# Shaping a nanobody for a helical face of a hemoglobin-like flavoprotein

A surface that mixes exposed hydrophobic side chains with charged ones poses two problems at once: a binder must cover the greasy patches while leaving the neighboring charges with partners or access to water. The target here, a hemoglobin-like flavoprotein from Reichenbachiella (possibly one domain of it), presents such a surface, mostly on helices. All structures and binding outcomes below come from computational prediction, not laboratory measurement.

Target sequence: MKELTSREIQVLKKSWKDMAPRLHEMTACFYNNLYSIDRALVPSFSDQLAMYKQADKALYSIGFLIASLENLLIANAGIRKIFSEYGATHKKIKLSDSSKVIKAFILAAKSTLRDEWSNETSICWYRLFTILLELLNNRMTYTRPEHLRI

Starting nanobody: EVQLVESGGGLVQPGGSLRLSCAASGRTFNIYFVGWYRQAPGKGRELVAGISLIIGKIGYADSVKGRFTISRDNAKNTLYLQMNSLRPEDTAVYYCAFEVLSFSGGDFTETDYWGQGTLVTVSS

This is the structural model for those sequences.
Amino acid sequence: MKELTSREIQVLKKSWKDMAPRLHEMTACFYNNLYSIDRALVPSFSDQLAMYKQADKALYSIGFLIASLENLLIANAGIRKIFSEYGATHKKIKLSDSSKVIKAFILAAKSTLRDEWSNETSICWYRLFTILLELLNNRMTYTRPEHLRI
Amino acid sequence: EVQLVESGGGLVQPGGSLRLSCAASGRTFNIYFVGWYRQAPGKGRELVAGISLIIGKIGYADSVKGRFTISRDNAKNTLYLQMNSLRPEDTAVYYCAFEVLSFSGGDFTETDYWGQGTLVTVSS
């Protein structure tokens, strides 16, 4: 597992700060992107309020993750919470599904921030989530699929 | 720890209006969502109006959209629900909730705070 560099942490924190006033826009883009990538991953929300509530929980967890970047063990708690909630309400998260969700997020941030979003920024976010998902998947692998039989 | 106290419920005729208040006291850190739920007799508790504190948007269940208005007074730490054009099907106990994610012991826990509820009866 590689640590994040000081430059990468700086890029991640700044880009999150730039996203903060536009999170509604980002959320709409995210679900549109996810639909285009794999519509089976888009939750069926009963209404817009239910969508806002679920998105708020995920976005709060991302904010916590960004605030904790200097200690990836603590930051990993934010990722565990996001995927634990998703799995509890929809289905168990697969690694391939995680890649699609991350792609949908990064594309939403890129399209929302436009010229303030660089290729370096995309790489930093992809690297962050990949590191944290490796930590998460080690724990998920430890609890083997026999617990997931129907 | 947060304590929530609802007020403003009562008996009202169809087409009438009520304004519910939810006064919060104590620590209010780590709140991601605040809202009003209701529970009609024999039914589950349903979310009817809420404020997404991270996105910064207000939302309503379809059954109350256009009739109910949620608002928040941060200075008074109070959540409001203005209910207009009330119908018999709006009869329920109304609860406010402050929904919280807390980090403790190396993990997140959800600790949602609820008021005691205030009864709204819409009857001719």

Residues are numbered sequentially along each chain, without an antibody numbering scheme. Swap positions always refer to the binder, and each candidate is built on, and compared with, the best design so far.

## The edges of CDR2 and CDR1

The first candidate swaps I to T at position 58, a CDR2 residue that only grazes target Y52. It ranks far worse and has no reliable bound pose. So light a contact does not explain the loss; the isoleucine may instead support the loop.

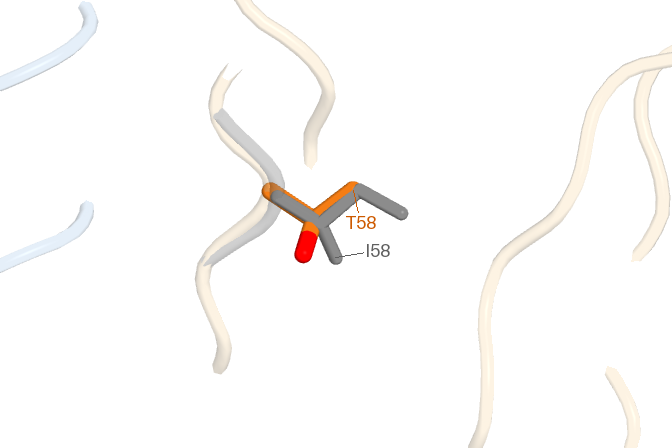
The I to T swap at position 58, with no target residue near enough to draw; close-ups show old side chains in gray, new ones in orange and target residues in blue. Here and below, any dashes link polar atoms that lie close in one sampled model; the text counts only contacts that most of the models share.

In CDR1, N to G at position 30 removes a side chain that hydrogen-bonds to and rests against target Y60. Predicted binding is about the same, and the swap is not kept. Glycine scarcely reaches Y60, suggesting that the hydrogen bond adds little.

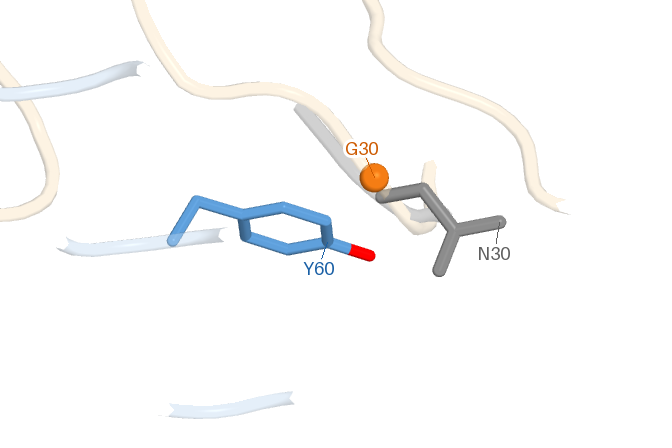
N to G at position 30, beside target Y60.

## CDR2 and CDR3 on the target helices

The next candidate combines K to R at position 57 with F to P at position 108. The CDR2 lysine lies against target H24 and Y52, and the CDR3 phenylalanine covers target F64, A77, G78 and K81. The modelled interaction gets much weaker, with no dependable pose. Proline could cost both aromatic packing and loop shape, but the two swaps are not separated.

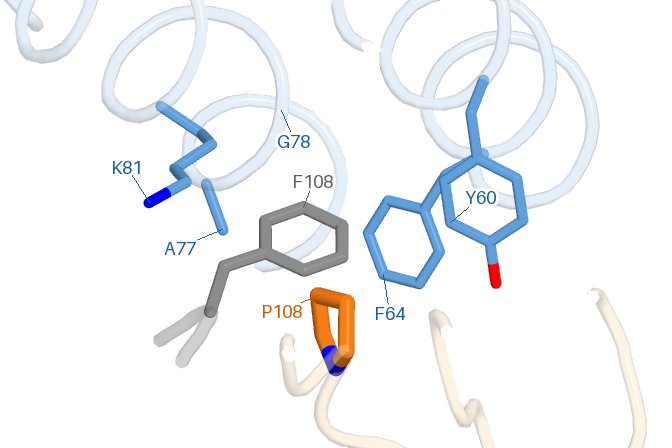
F to P at position 108, with target Y60, F64, A77, G78 and K81.

Two CDR2 swaps follow, S to R at position 52 and I to V at position 54. Serine hydrogen-bonds to target D56; isoleucine does so through its backbone while packing against target D56, L59 and Y60. The predicted effect is negative, and the pose is uncertain. Arginine may be too large here despite its complementary charge, or valine too short.

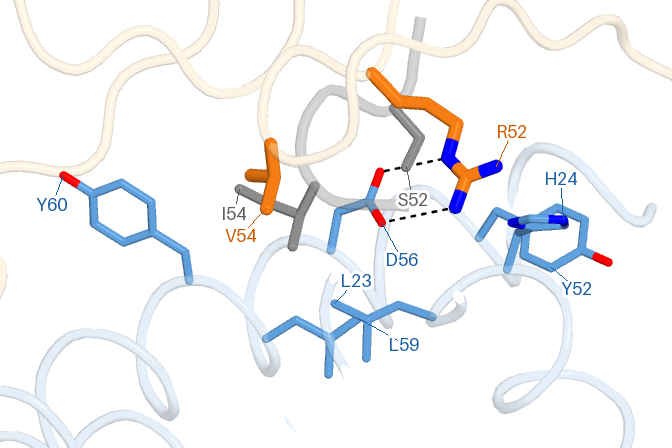
S to R at position 52 and I to V at position 54, with target Y52, D56, L59 and Y60.

D to G at position 107 removes a CDR3 salt bridge to target R80. This candidate is expected to be a much weaker binder and cannot be placed with confidence. The charge pair probably matters, although glycine may also loosen the loop.

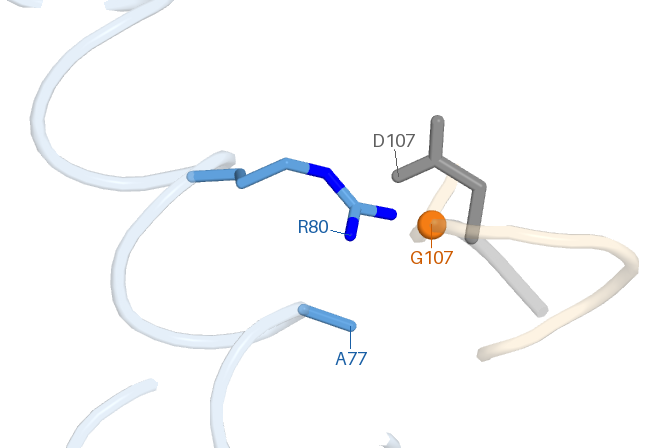
D to G at position 107, near target A77 and R80.

## Around target K53 and D56

Three swaps come together: N to K at position 30, F to I at position 33 and I to H at position 54. The original residues touch target Y60, target L49 and K53, and target D56, L59 and Y60, respectively. The ranking hardly moves, and none is carried forward.

The pose shifts, however. Binder K30 has no lasting contact, I33 keeps both partners, and H54 touches only target D56. Binder Y32 moves from target K57 and Y60 toward K53, and binder Y37 loses its hydrogen bond to that lysine. New packing of binder L47 on target D47 and binder S52 on target Y52 may offset these losses.

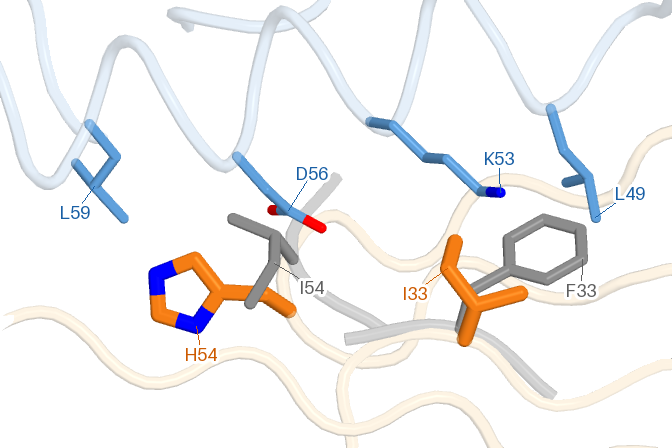
I to H at position 54 and F to I at position 33, with target L49, K53, D56 and L59.

A single swap, I to N at position 54, changes the residue lying across target D56, L59 and Y60. It is predicted to diminish binding sharply, leaving no credible pose. A small polar amide probably covers this patch poorly, whereas the histidine had a ring to pack with and accompanying swaps.

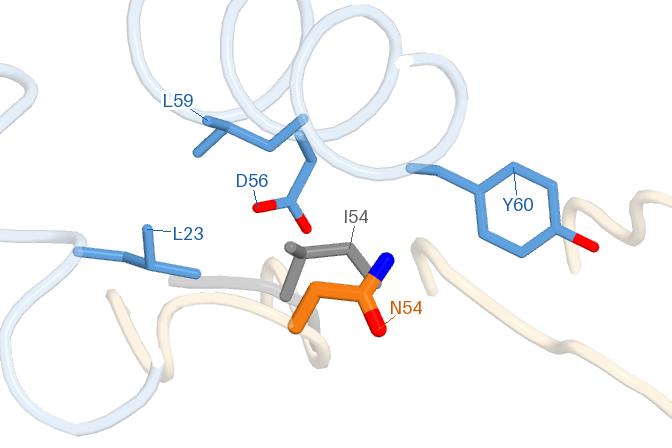
I to N at position 54, with target L23, D56, L59 and Y60.

Another CDR2 candidate pairs G to Y at position 50 with L to K at position 53. Glycine just brushes target L49, and the leucine backbone hydrogen-bonds to target D56. It ranks far worse, without a settled pose. Tyrosine may crowd the interface or lysine may disturb the loop; either could be responsible.

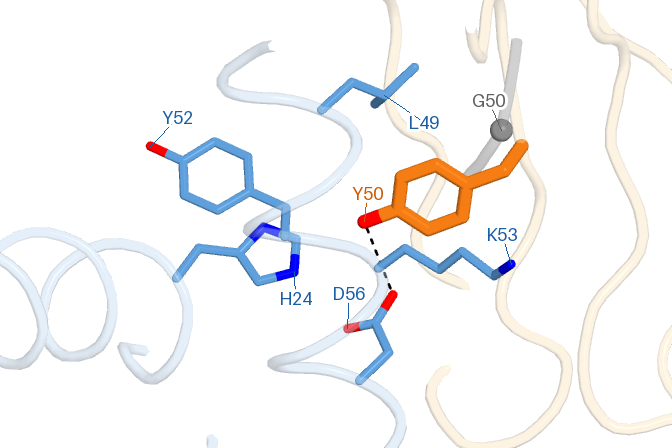
G to Y at position 50, with target L49, Y52, K53 and D56.

## The F64 patch and the CDR2 flank

F to K at position 108 replaces the ring that covers target F64, A77, G78 and K81. The predicted effect is strongly negative, and no trustworthy pose emerges. Lysine likely sacrifices hydrophobic packing while bringing a positive charge near target K81.

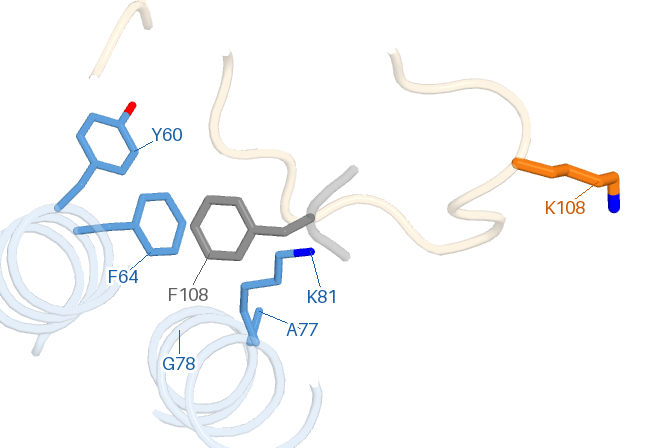
F to K at position 108, with target F64, A77, G78 and K81.

I to V at position 58 trims one carbon from the residue that skims target Y52. The modelled interaction gets far weaker, and the pose is unresolved. Since valine fares as poorly as threonine, polarity alone is not the cause, and the contacts offer no explanation.

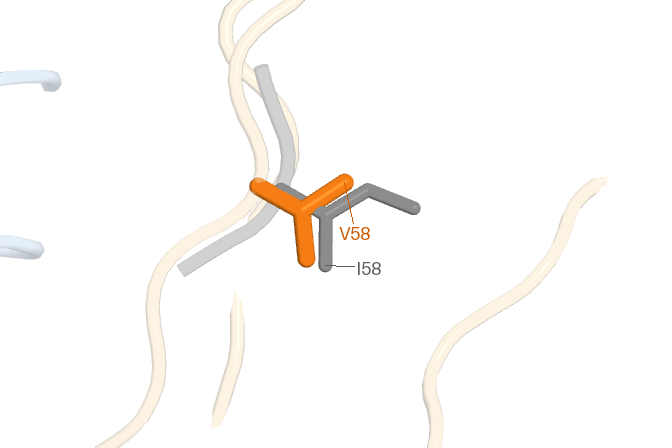
I to V at position 58, with no target residue close enough to draw.

The next candidate carries K to R at position 57, I to T at position 58 and E to D at position 110. Lysine rests on target H24 and Y52, isoleucine lightly meets Y52, and the CDR3 glutamate forms salt bridges with target K57 and K81 while sitting near the like-charged target E85. A much weaker binder is expected, with no convincing pose. The threonine swap does comparable damage alone, so little can be said of the other two.

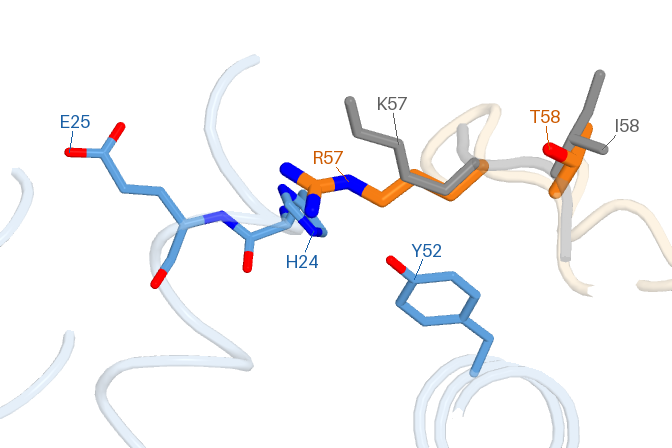
K to R at position 57 and I to T at position 58, with target H24, E25 and Y52.

## Target H24, Y52 and the central helix

S to A at position 52, G to R at position 56 and T to Y at position 111 are tried together. Serine hydrogen-bonds to target D56, while the CDR2 glycine and CDR3 threonine make no consistent contact. The candidate ranks better and becomes the best design so far, with all three swaps kept.

Binder A52 packs against target Y52 and D56, binder R56 reaches target H24, and Y111 still has no steady partner. Binder Y32 gains target K53 and binder I54 gains target L23, while binder I55 loses target H24 and L59 and binder K57 loses H24. A snug fit at 52 and added reach at 56 are plausible contributors, but neither is isolated.

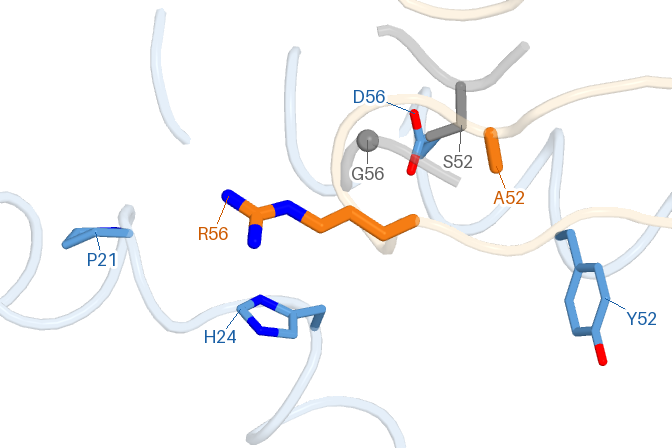
S to A at position 52 and G to R at position 56, with target P21, H24, Y52 and D56.

On this background come Y to H at position 32 and F to M at position 103. The CDR1 tyrosine spans target K53, D56, K57 and Y60, and the CDR3 phenylalanine meets target F64 and I82. The pair is predicted to diminish binding greatly, and the pose becomes unreliable. Reduced aromatic surface at either site could account for this.

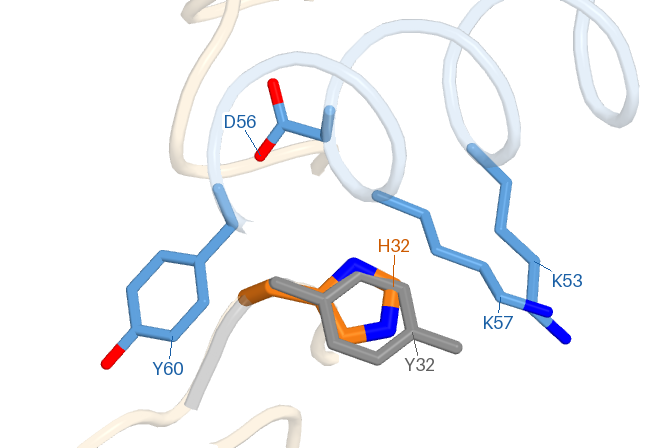
Y to H at position 32, with target K53, D56, K57 and Y60.

I to P at position 55 is paired with E to Y at position 110. Isoleucine contacts target T27, Y52 and A55, with a backbone hydrogen bond to D56; glutamate packs and forms a salt bridge with target K57. The candidate ranks far worse and lacks a well-defined pose. Proline has no backbone NH to donate and tyrosine no negative charge, so either may break a useful interaction.

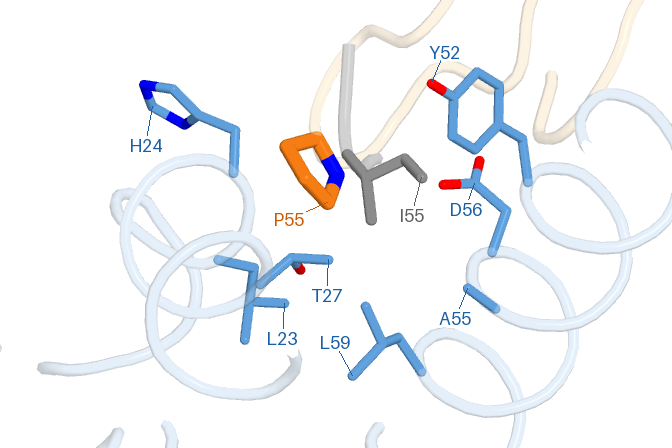
I to P at position 55, with target H24, T27, Y52, A55 and D56.

K to R at position 57 is now tried alone, where the lysine touches only target Y52. The modelled interaction gets stronger, and the swap joins the best design so far. Arginine keeps Y52 and both packs against and hydrogen-bonds to target H24, probably helped by its long, flat guanidinium group. Binder I55 gains target L23 and H24 but loses T27, binder F103 gains target I74, and the recently added contacts of binder Y32 and I54 disappear. The earlier losses involving this swap may therefore reflect its companions or the different background.

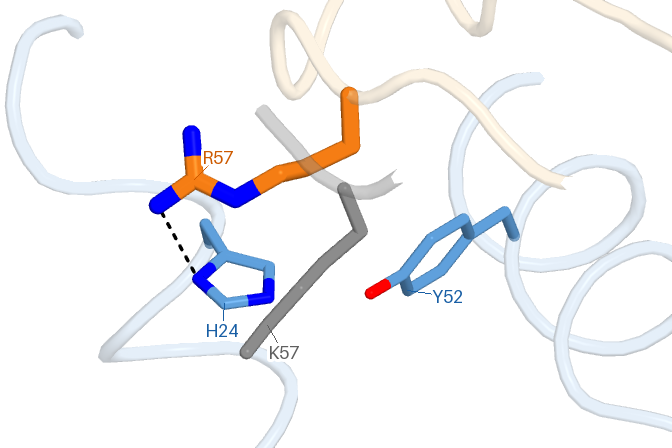
K to R at position 57, with target H24 and Y52.

N to G at position 30 returns alongside E to A at position 99 in CDR3. Asparagine hydrogen-bonds to target Y60, and glutamate forms a salt bridge with target K53. The pair is predicted to boost binding, and both swaps are kept. Each new residue makes only marginal contact with its former partner, so contacts do not explain the gain. Burying the glutamate may have cost more than its salt bridge returned, but that swap is never tested alone.

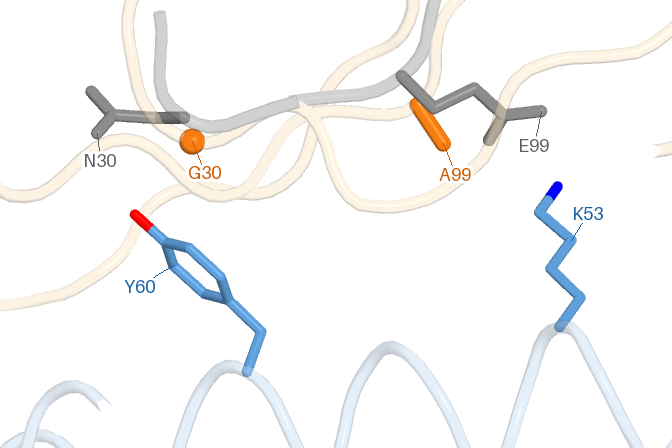
N to G at position 30 and E to A at position 99, with target K53 and Y60.

## The whole interface

This last candidate is the best overall, ranking far better than the start with a confidently predicted interface. It carries G30, A52, R56, R57, A99 and Y111, and its R56 now hydrogen-bonds to the backbone of target A20.

Final sequence: EVQLVESGGGLVQPGGSLRLSCAASGRTFGIYFVGWYRQAPGKGRELVAGIALIIRRIGYADSVKGRFTISRDNAKNTLYLQMNSLRPEDTAVYYCAFAVLSFSGGDFTEYDYWGQGTLVTVSS

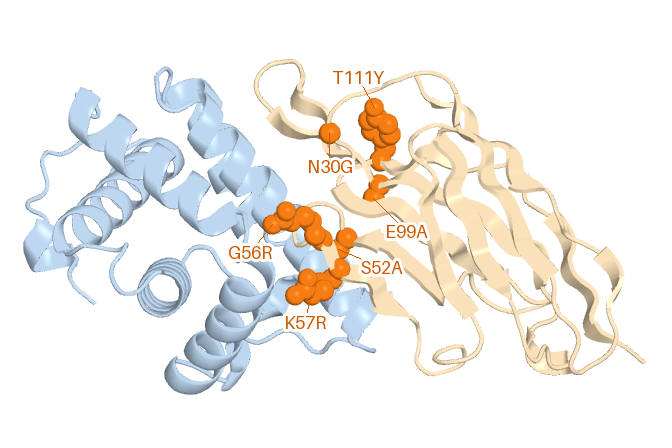
The final complex, with the target in pale blue, the binder in pale orange and side chains that differ from the start as orange spheres.

The predictions favor a CDR2 whose backbone at positions 53 to 55 hydrogen-bonds to target D56, with isoleucines at 54 and 55 covering nearby nonpolar surface. They favor a small residue at 52, arginines at 56 and 57 toward target A20 and H24, and isoleucine at 58 despite its minimal contact. Binder Y32 lies along the central helix, F103 and F108 cover the patch around target F64, and acidic residues at 107 and 110 pair with target R80, K57 and K81.

The clearest things to avoid are lysine at 108, glycine at 107, asparagine at 54 and a shorter side chain at 58. Prolines at 55 or 108 and bulky residues at 50 or 52 are also suspect, though seen only in combinations. Not every polar contact needs preserving: the best-ranked design does without the side-chain bonds originally made from positions 30, 52 and 99.